Substitutions in a minibinder against a methyltransferase

The target, a class I SAM-dependent methyltransferase from Oceanospirillales: MKENYRNQLVSRLPHHSVGVEVGVHKGEFSEFLLNSLRPKQLHLIDPWRYEPSAQYDQSWYGGMAEGQAELDERFESVQAKFQKEMAAEIVVIHRMDSASALESFENESLDWVYIDGNHLYEFVLKDLNASLDKVKKGGIISGDDYQPGGWWDGGVIKAVDEFCEKFSLRKEIIGNQFLIYL

The starting binder, 63 residues long: NPMTPEELYQFLKAQARAADARLSTLRERAYRGEPQPGDDEMRDLLYEMIEALLELMAEVRAQ

Folding the sequences together gives this model.
Amino acid sequence: MKENYRNQLVSRLPHHSVGVEVGVHKGEFSEFLLNSLRPKQLHLIDPWRYEPSAQYDQSWYGGMAEGQAELDERFESVQAKFQKEMAAEIVVIHRMDSASALESFENESLDWVYIDGNHLYEFVLKDLNASLDKVKKGGIISGDDYQPGGWWDGGVIKAVDEFCEKFSLRKEIIGNQFLIYL
Amino acid sequence: NPMTPEELYQFLKAQARAADARLSTLRERAYRGEPQPGDDEMRDLLYEMIEALLELMAEVRAQ
Repeated sequence: MKENYRNQLVSRLPHHSVGVEVGVHKGEFSEFLLNSLRPKQLHLIDPWRYEPSAQYDQSWYGGMAEGQAELDERFESVQAKFQKEMAAEIVVIHRMDSASALESFENESLDWVYIDGNHLYEFVLKDLNASLDKVKKGGIISGDDYQPGGWWDGGVIKAVDEFCEKFSLRKEIIGNQFLIYL
Repeated sequence: NPMTPEELYQFLKAQARAADARLSTLRERAYRGEPQPGDDEMRDLLYEMIEALLELMAEVRAQ
């Protein structure tokens, strides 16, 4: 069960921390992160951009969506959901591509990152590389869909395994969730 | 009345979207600490339905 694996992953993350969620969608996991970890600050990164090409036919941002207007509504719903937390500067929303948003953080300013954006190999690897210098030593780079299959055809597994081998990092796999310990 | 391939594709897509909307409701209840009896089984069923619907949609488009 995906939610059970996510619960186990979240139990590994520090409370009262500075964290980032890449790939927010409707803000459901974002709400769980807030309630479970009570972070000092949670950064939500998602472009909410419609992807019409055939490569994305099974994506909830592409073929399964009803166009850019639906994604705009999704973004507005997330803003409304976290209105109080945004006013308190506990939640910060970054409506932009993930690699650019990640690069904007100060080095070693983040306790953890959760990567759930574009699952294609090149985009996962880009998000991993963009996170590396931004997460503190002893921090965690984590994410979703570490599994074969899907329209991304194992891109998450390939990117995570290559990244961990390149930088000699220890990883933990919980079902389809990954954690990389820095 | 038999459906055209495109009508079938859109019907399957509508079912997958409806199932996803129900999943969102169940996830929100769980995250708020307000689960109802049977929610876990229903979430499992809805994930399986969406996966099957996506596979059927791909088969329809492979024509």

The site combines target helices, rich in glutamates such as Glu3, Glu28 and Glu31, with loops bearing Lys26, Trp60 and Met64. The binder's first helix makes most of the contacts, and its second supplies the rest. All structures and binding outcomes here are computed, not measured. Each design makes one substitution in the incumbent, the best design so far, and is compared with it.

The first design changes binder Tyr9, which only grazes target Asp57, to Trp. The variant is predicted to lose affinity. It has no reliable modelled pose, and so marginal an original contact does not explain the loss.

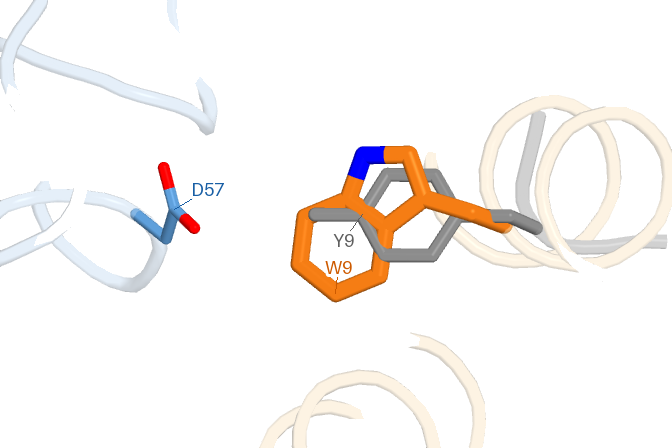
Tyr9 to Trp near target Asp57, with the old side chain gray, the new one orange and target residues blue. Here and below, any dashes link polar atoms that lie close in one sampled model; the discussion ignores those that don't recur across predictions.

Binder Asp20 forms a salt bridge with target Lys26 and rests against Trp60. With Asp20 to Leu, the computed verdict is a large loss. Again no dependable pose emerges. Leucine cannot pair with a lysine's charge, which suggests that the salt bridge is an important anchor.

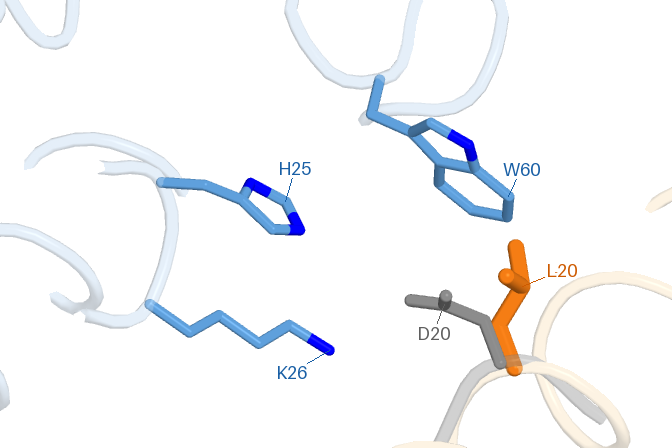
Asp20 to Leu, laid onto the incumbent's pose, with target His25, Lys26 and Trp60.

Binder Leu54, in the second helix, lies against target Met64. The Leu54 to Lys variant is predicted to bind more strongly than the incumbent, and replaces it. Lysine keeps the Met64 contact, reaches target Trp60 and Gln58, and hydrogen-bonds to the Gln58 backbone. Its long hydrocarbon stem and polar tip probably suit a loop offering both greasy side chains and free backbone groups, although binder Tyr47 loses a hydrogen bond to target Glu3 in this model.

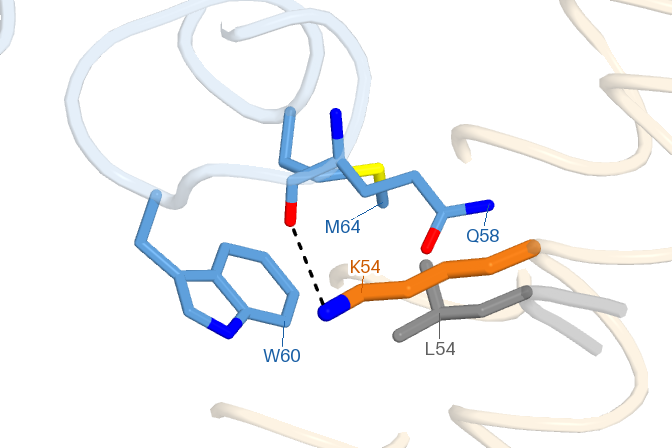
Leu54 to Lys with target Gln58, Trp60 and Met64.

Binder Glu28 forms a salt bridge with target Lys81, but also touches the target's own Glu28 and lies near its Glu31. The Glu28 to Leu variant gains predicted affinity and becomes the incumbent. Leucine still rests on target Glu28, and binder Arg32 now lies closer against target Glu31. Relief from repulsion between the acids seems to outweigh the lost salt bridge.

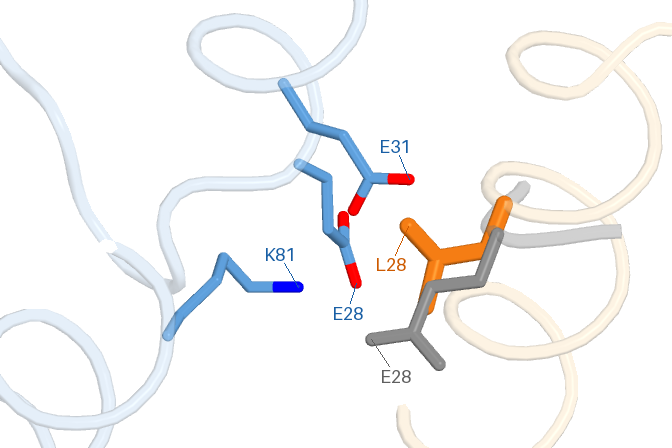
Binder Glu28 to Leu with target Glu28, Glu31 and Lys81.

Binder Pro2 sits in a loop and makes no lasting contact with the target. For Pro2 to Asn, the computed verdict is neutral, so the incumbent stays. Asparagine is equally uninvolved, as expected so far from the site.

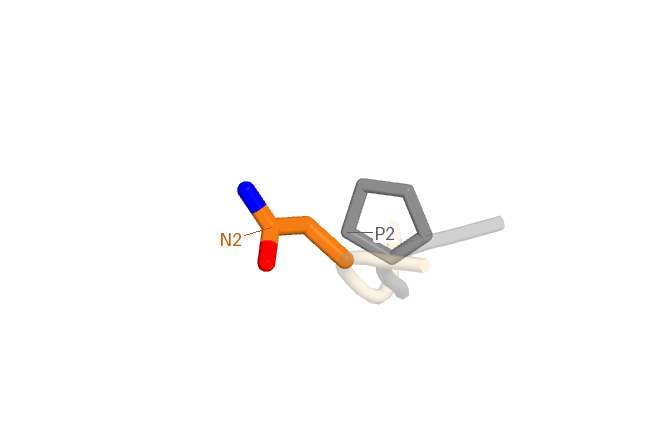
Pro2 to Asn, with no target residue near enough to draw.

Binder Arg32 lies against target Glu31 and forms a salt bridge with it, despite the like charge of target Lys81 nearby. The Arg32 to His variant is expected to bind less strongly than the incumbent. Histidine hydrogen-bonds to Glu31, but this shorter, mostly uncharged side chain is probably a poor replacement for an ion pair.

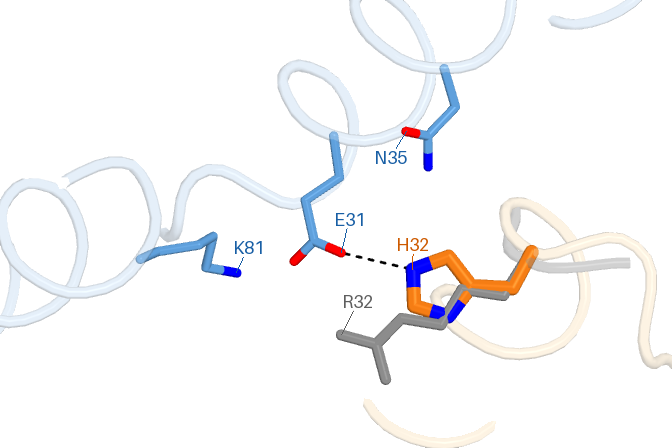
Arg32 to His with target Glu31, Asn35 and Lys81.

Binder Tyr31 nestles among target Glu3, Glu28, Phe29 and Phe32 and hydrogen-bonds to Arg6. The Tyr31 to Trp variant loses predicted affinity. Tryptophan still meets both phenylalanines and Glu28, but gives up Glu3, merely rests on Arg6 and hydrogen-bonds to target Asn7 instead. Binder Arg32 also loosens against target Glu31. The niche appears to fit tyrosine's smaller ring and hydroxyl better.

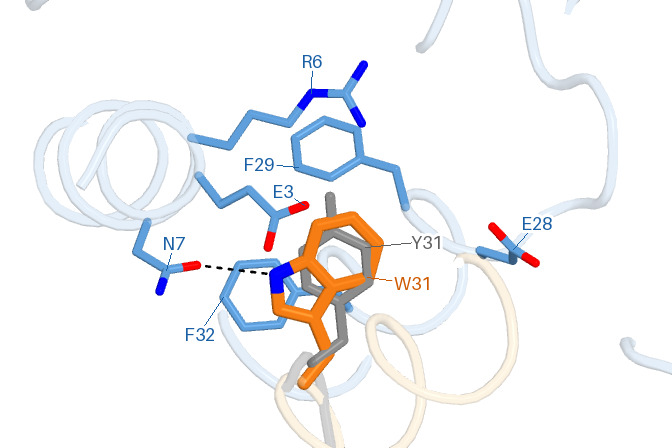
Tyr31 to Trp with target Glu3, Arg6, Asn7, Glu28, Phe29 and Phe32.

The next design changes binder Arg32, the partner of target Glu31, to Trp. The computed verdict is a loss. The indole hardly reaches Glu31, so its bulk apparently buys nothing to offset the missing salt bridge.

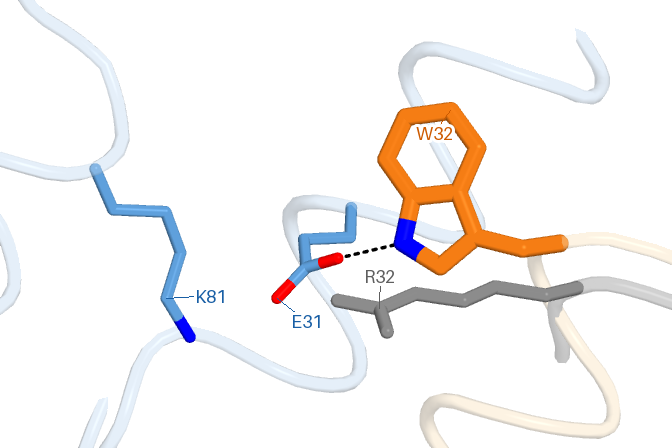
Arg32 to Trp with target Glu31 and Lys81.

Binder Ser24 hydrogen-bonds to target Lys26 and Glu28. The Ser24 to Ala variant is predicted to bind less strongly than the incumbent. Alanine only brushes target Glu28, and binder Arg32 sits less closely on target Glu31. Alanine generally favors helices, but here the hydroxyl's hydrogen bonds seem to be worth more.

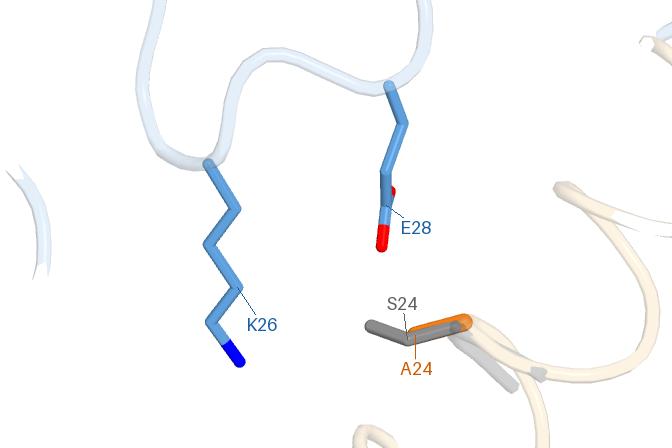
Ser24 to Ala with target Lys26 and Glu28.

Binder Asp44, in the second helix, makes glancing contact with target Met1. The Asp44 to Glu variant keeps its predicted affinity and is not adopted. The longer side chain settles against Met1, but contact with a probably mobile chain end may count for little.

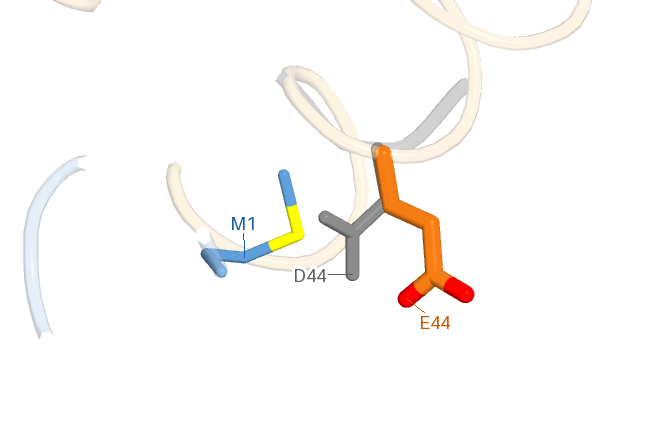
Asp44 to Glu with target Met1.

Binder Arg27 lies against target Glu3 and Glu28, forming salt bridges with both. For Arg27 to Met, the computed verdict is a loss. Methionine scarcely touches either acid, suggesting that a long side chain is not enough here without a positive charge.

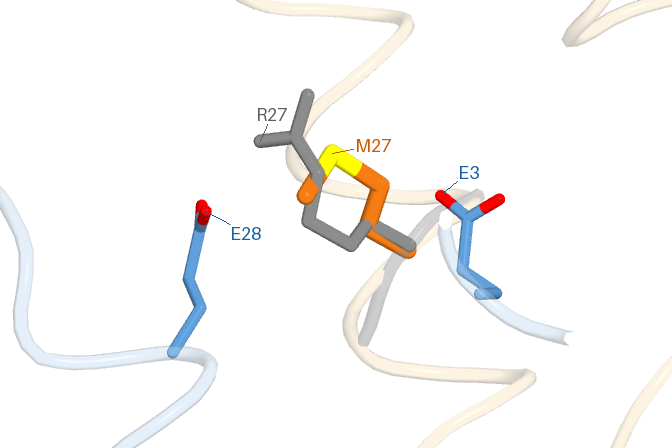
Arg27 to Met with target Glu3 and Glu28.

Binder Ala30 has no persistent contact with the target. The Ala30 to Tyr variant is predicted to bind more strongly than the incumbent, and is carried forward. Tyrosine lies against target Glu3, Asn4 and Asn7 and hydrogen-bonds to both asparagines. Binder Tyr47 also comes to rest on Glu3, while binder Arg27 draws near the like-charged target Lys26. The gain probably comes from reaching a polar helix face that alanine left unused.

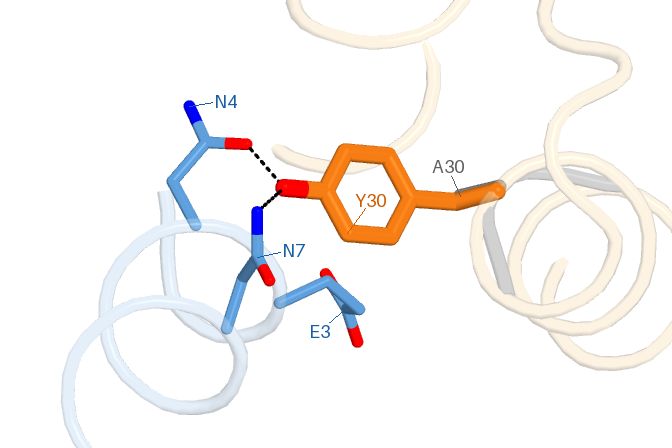
Ala30 to Tyr with target Glu3, Asn4 and Asn7.

Binder Arg32, still paired with target Glu31, is next changed to Tyr. The variant is predicted to lose a great deal of affinity. Tyrosine hydrogen-bonds to target Asn35 instead, and binder Tyr30 loses its bonds to target Asn4 and Asn7. Like histidine and tryptophan, it forfeits the salt bridge, and the disturbance at Tyr30 may explain the heavier cost.

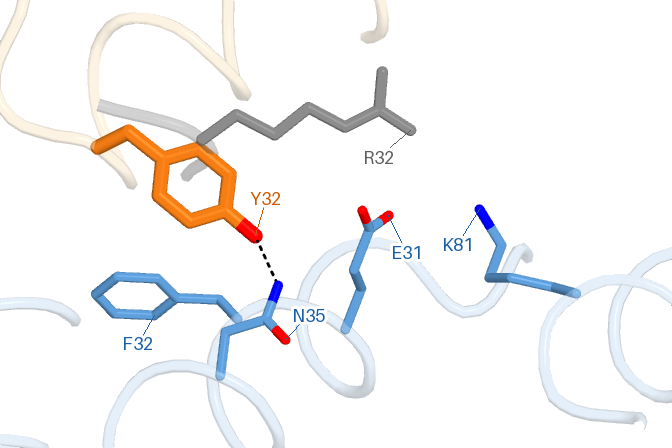
Arg32 to Tyr with target Glu31, Phe32, Asn35 and Lys81.

Binder Arg43 rests on target Glu3 and forms a salt bridge with it. With Arg43 to Met, the computed verdict is neutral, and the incumbent stands. Methionine lies against target Met1 and Glu3. Binder Arg27 now pairs with Glu3, which may compensate and make this arginine dispensable.

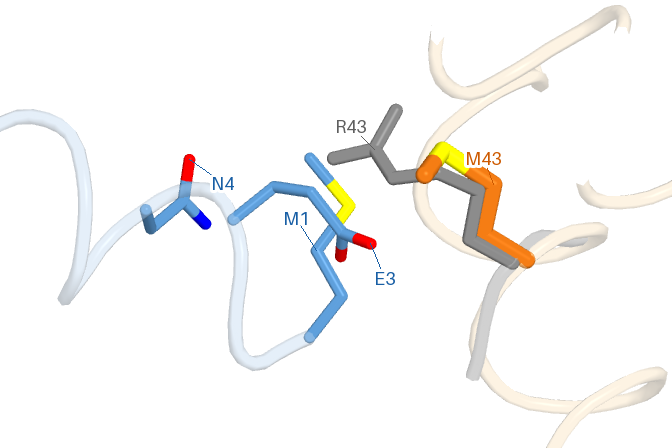
Arg43 to Met with target Met1, Glu3 and Asn4.

Binder Leu28 sits against target Glu28. The Leu28 to Phe variant is expected to bind less strongly than the incumbent. The ring touches more of the target, adding Gly27, Glu31 and Lys81, yet binder Ser24 loses its hydrogen bond to target Lys26, and binder Tyr30 its bond to target Asn7. The extra bulk probably nudges the helix out of place.

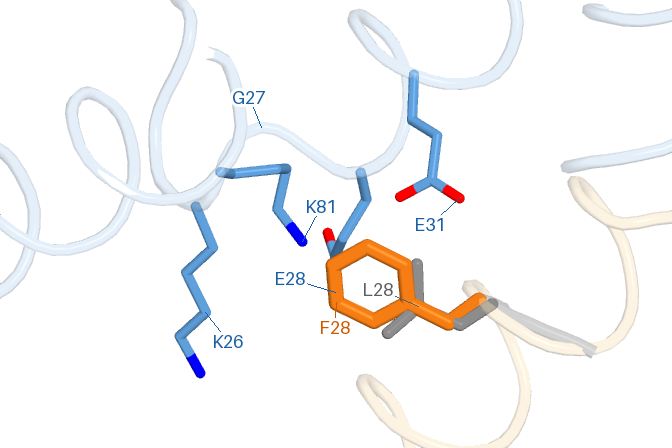
Leu28 to Phe with target Lys26, Gly27, Glu28, Glu31 and Lys81.

Binder Tyr9, at the fringe of target Asp57, is now changed to Phe. The variant keeps its predicted affinity and is not adopted. Phenylalanine makes no regular target contact, so the hydroxyl appears unnecessary, and the earlier loss with tryptophan may reflect its size.

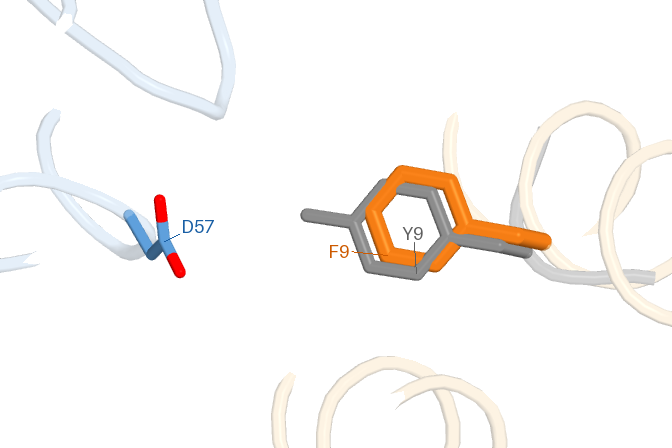
Tyr9 to Phe with target Asp57.

The best design overall combines Leu54 to Lys, Glu28 to Leu and Ala30 to Tyr. It is predicted to bind far better than the starting binder, with a confidently modelled interface.

Its sequence is: NPMTPEELYQFLKAQARAADARLSTLRLRYYRGEPQPGDDEMRDLLYEMIEALKELMAEVRAQ

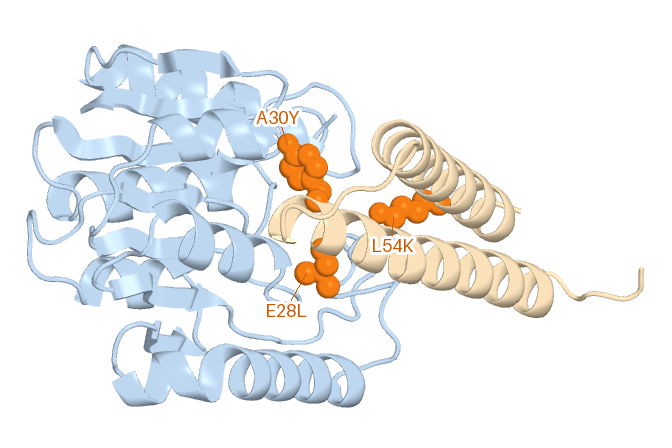
The final complex, with the target pale blue, the binder pale orange and the side chains that differ from the start as orange spheres.

Against this target, the predictions favor a first helix that answers charge with charge: binder Asp20 for target Lys26, Arg27 for target Glu3 and Glu28, and Arg32 for target Glu31. Among these they favor a small hydroxyl at binder position 24, a moderate, uncharged side chain such as leucine at 28, and tyrosines at 30 and 31, which both cover surface and form hydrogen bonds. On the second helix, they favor lysine at 54, reaching along the target loop from Gln58 to Met64. Binder Lys13 and Arg17 also hold the target backbone from Gly63 to Ala65, but are untested, while positions 2, 43 and 44 tolerate the substitutions tried.

The predictions argue against removing the charges at binder positions 20, 27 and 32, placing an acid at 28 opposite the target's glutamates, or fitting bulkier rings at 9, 28 and 31. Added contact seems to help only when it preserves the polar pairings that hold the helix in place.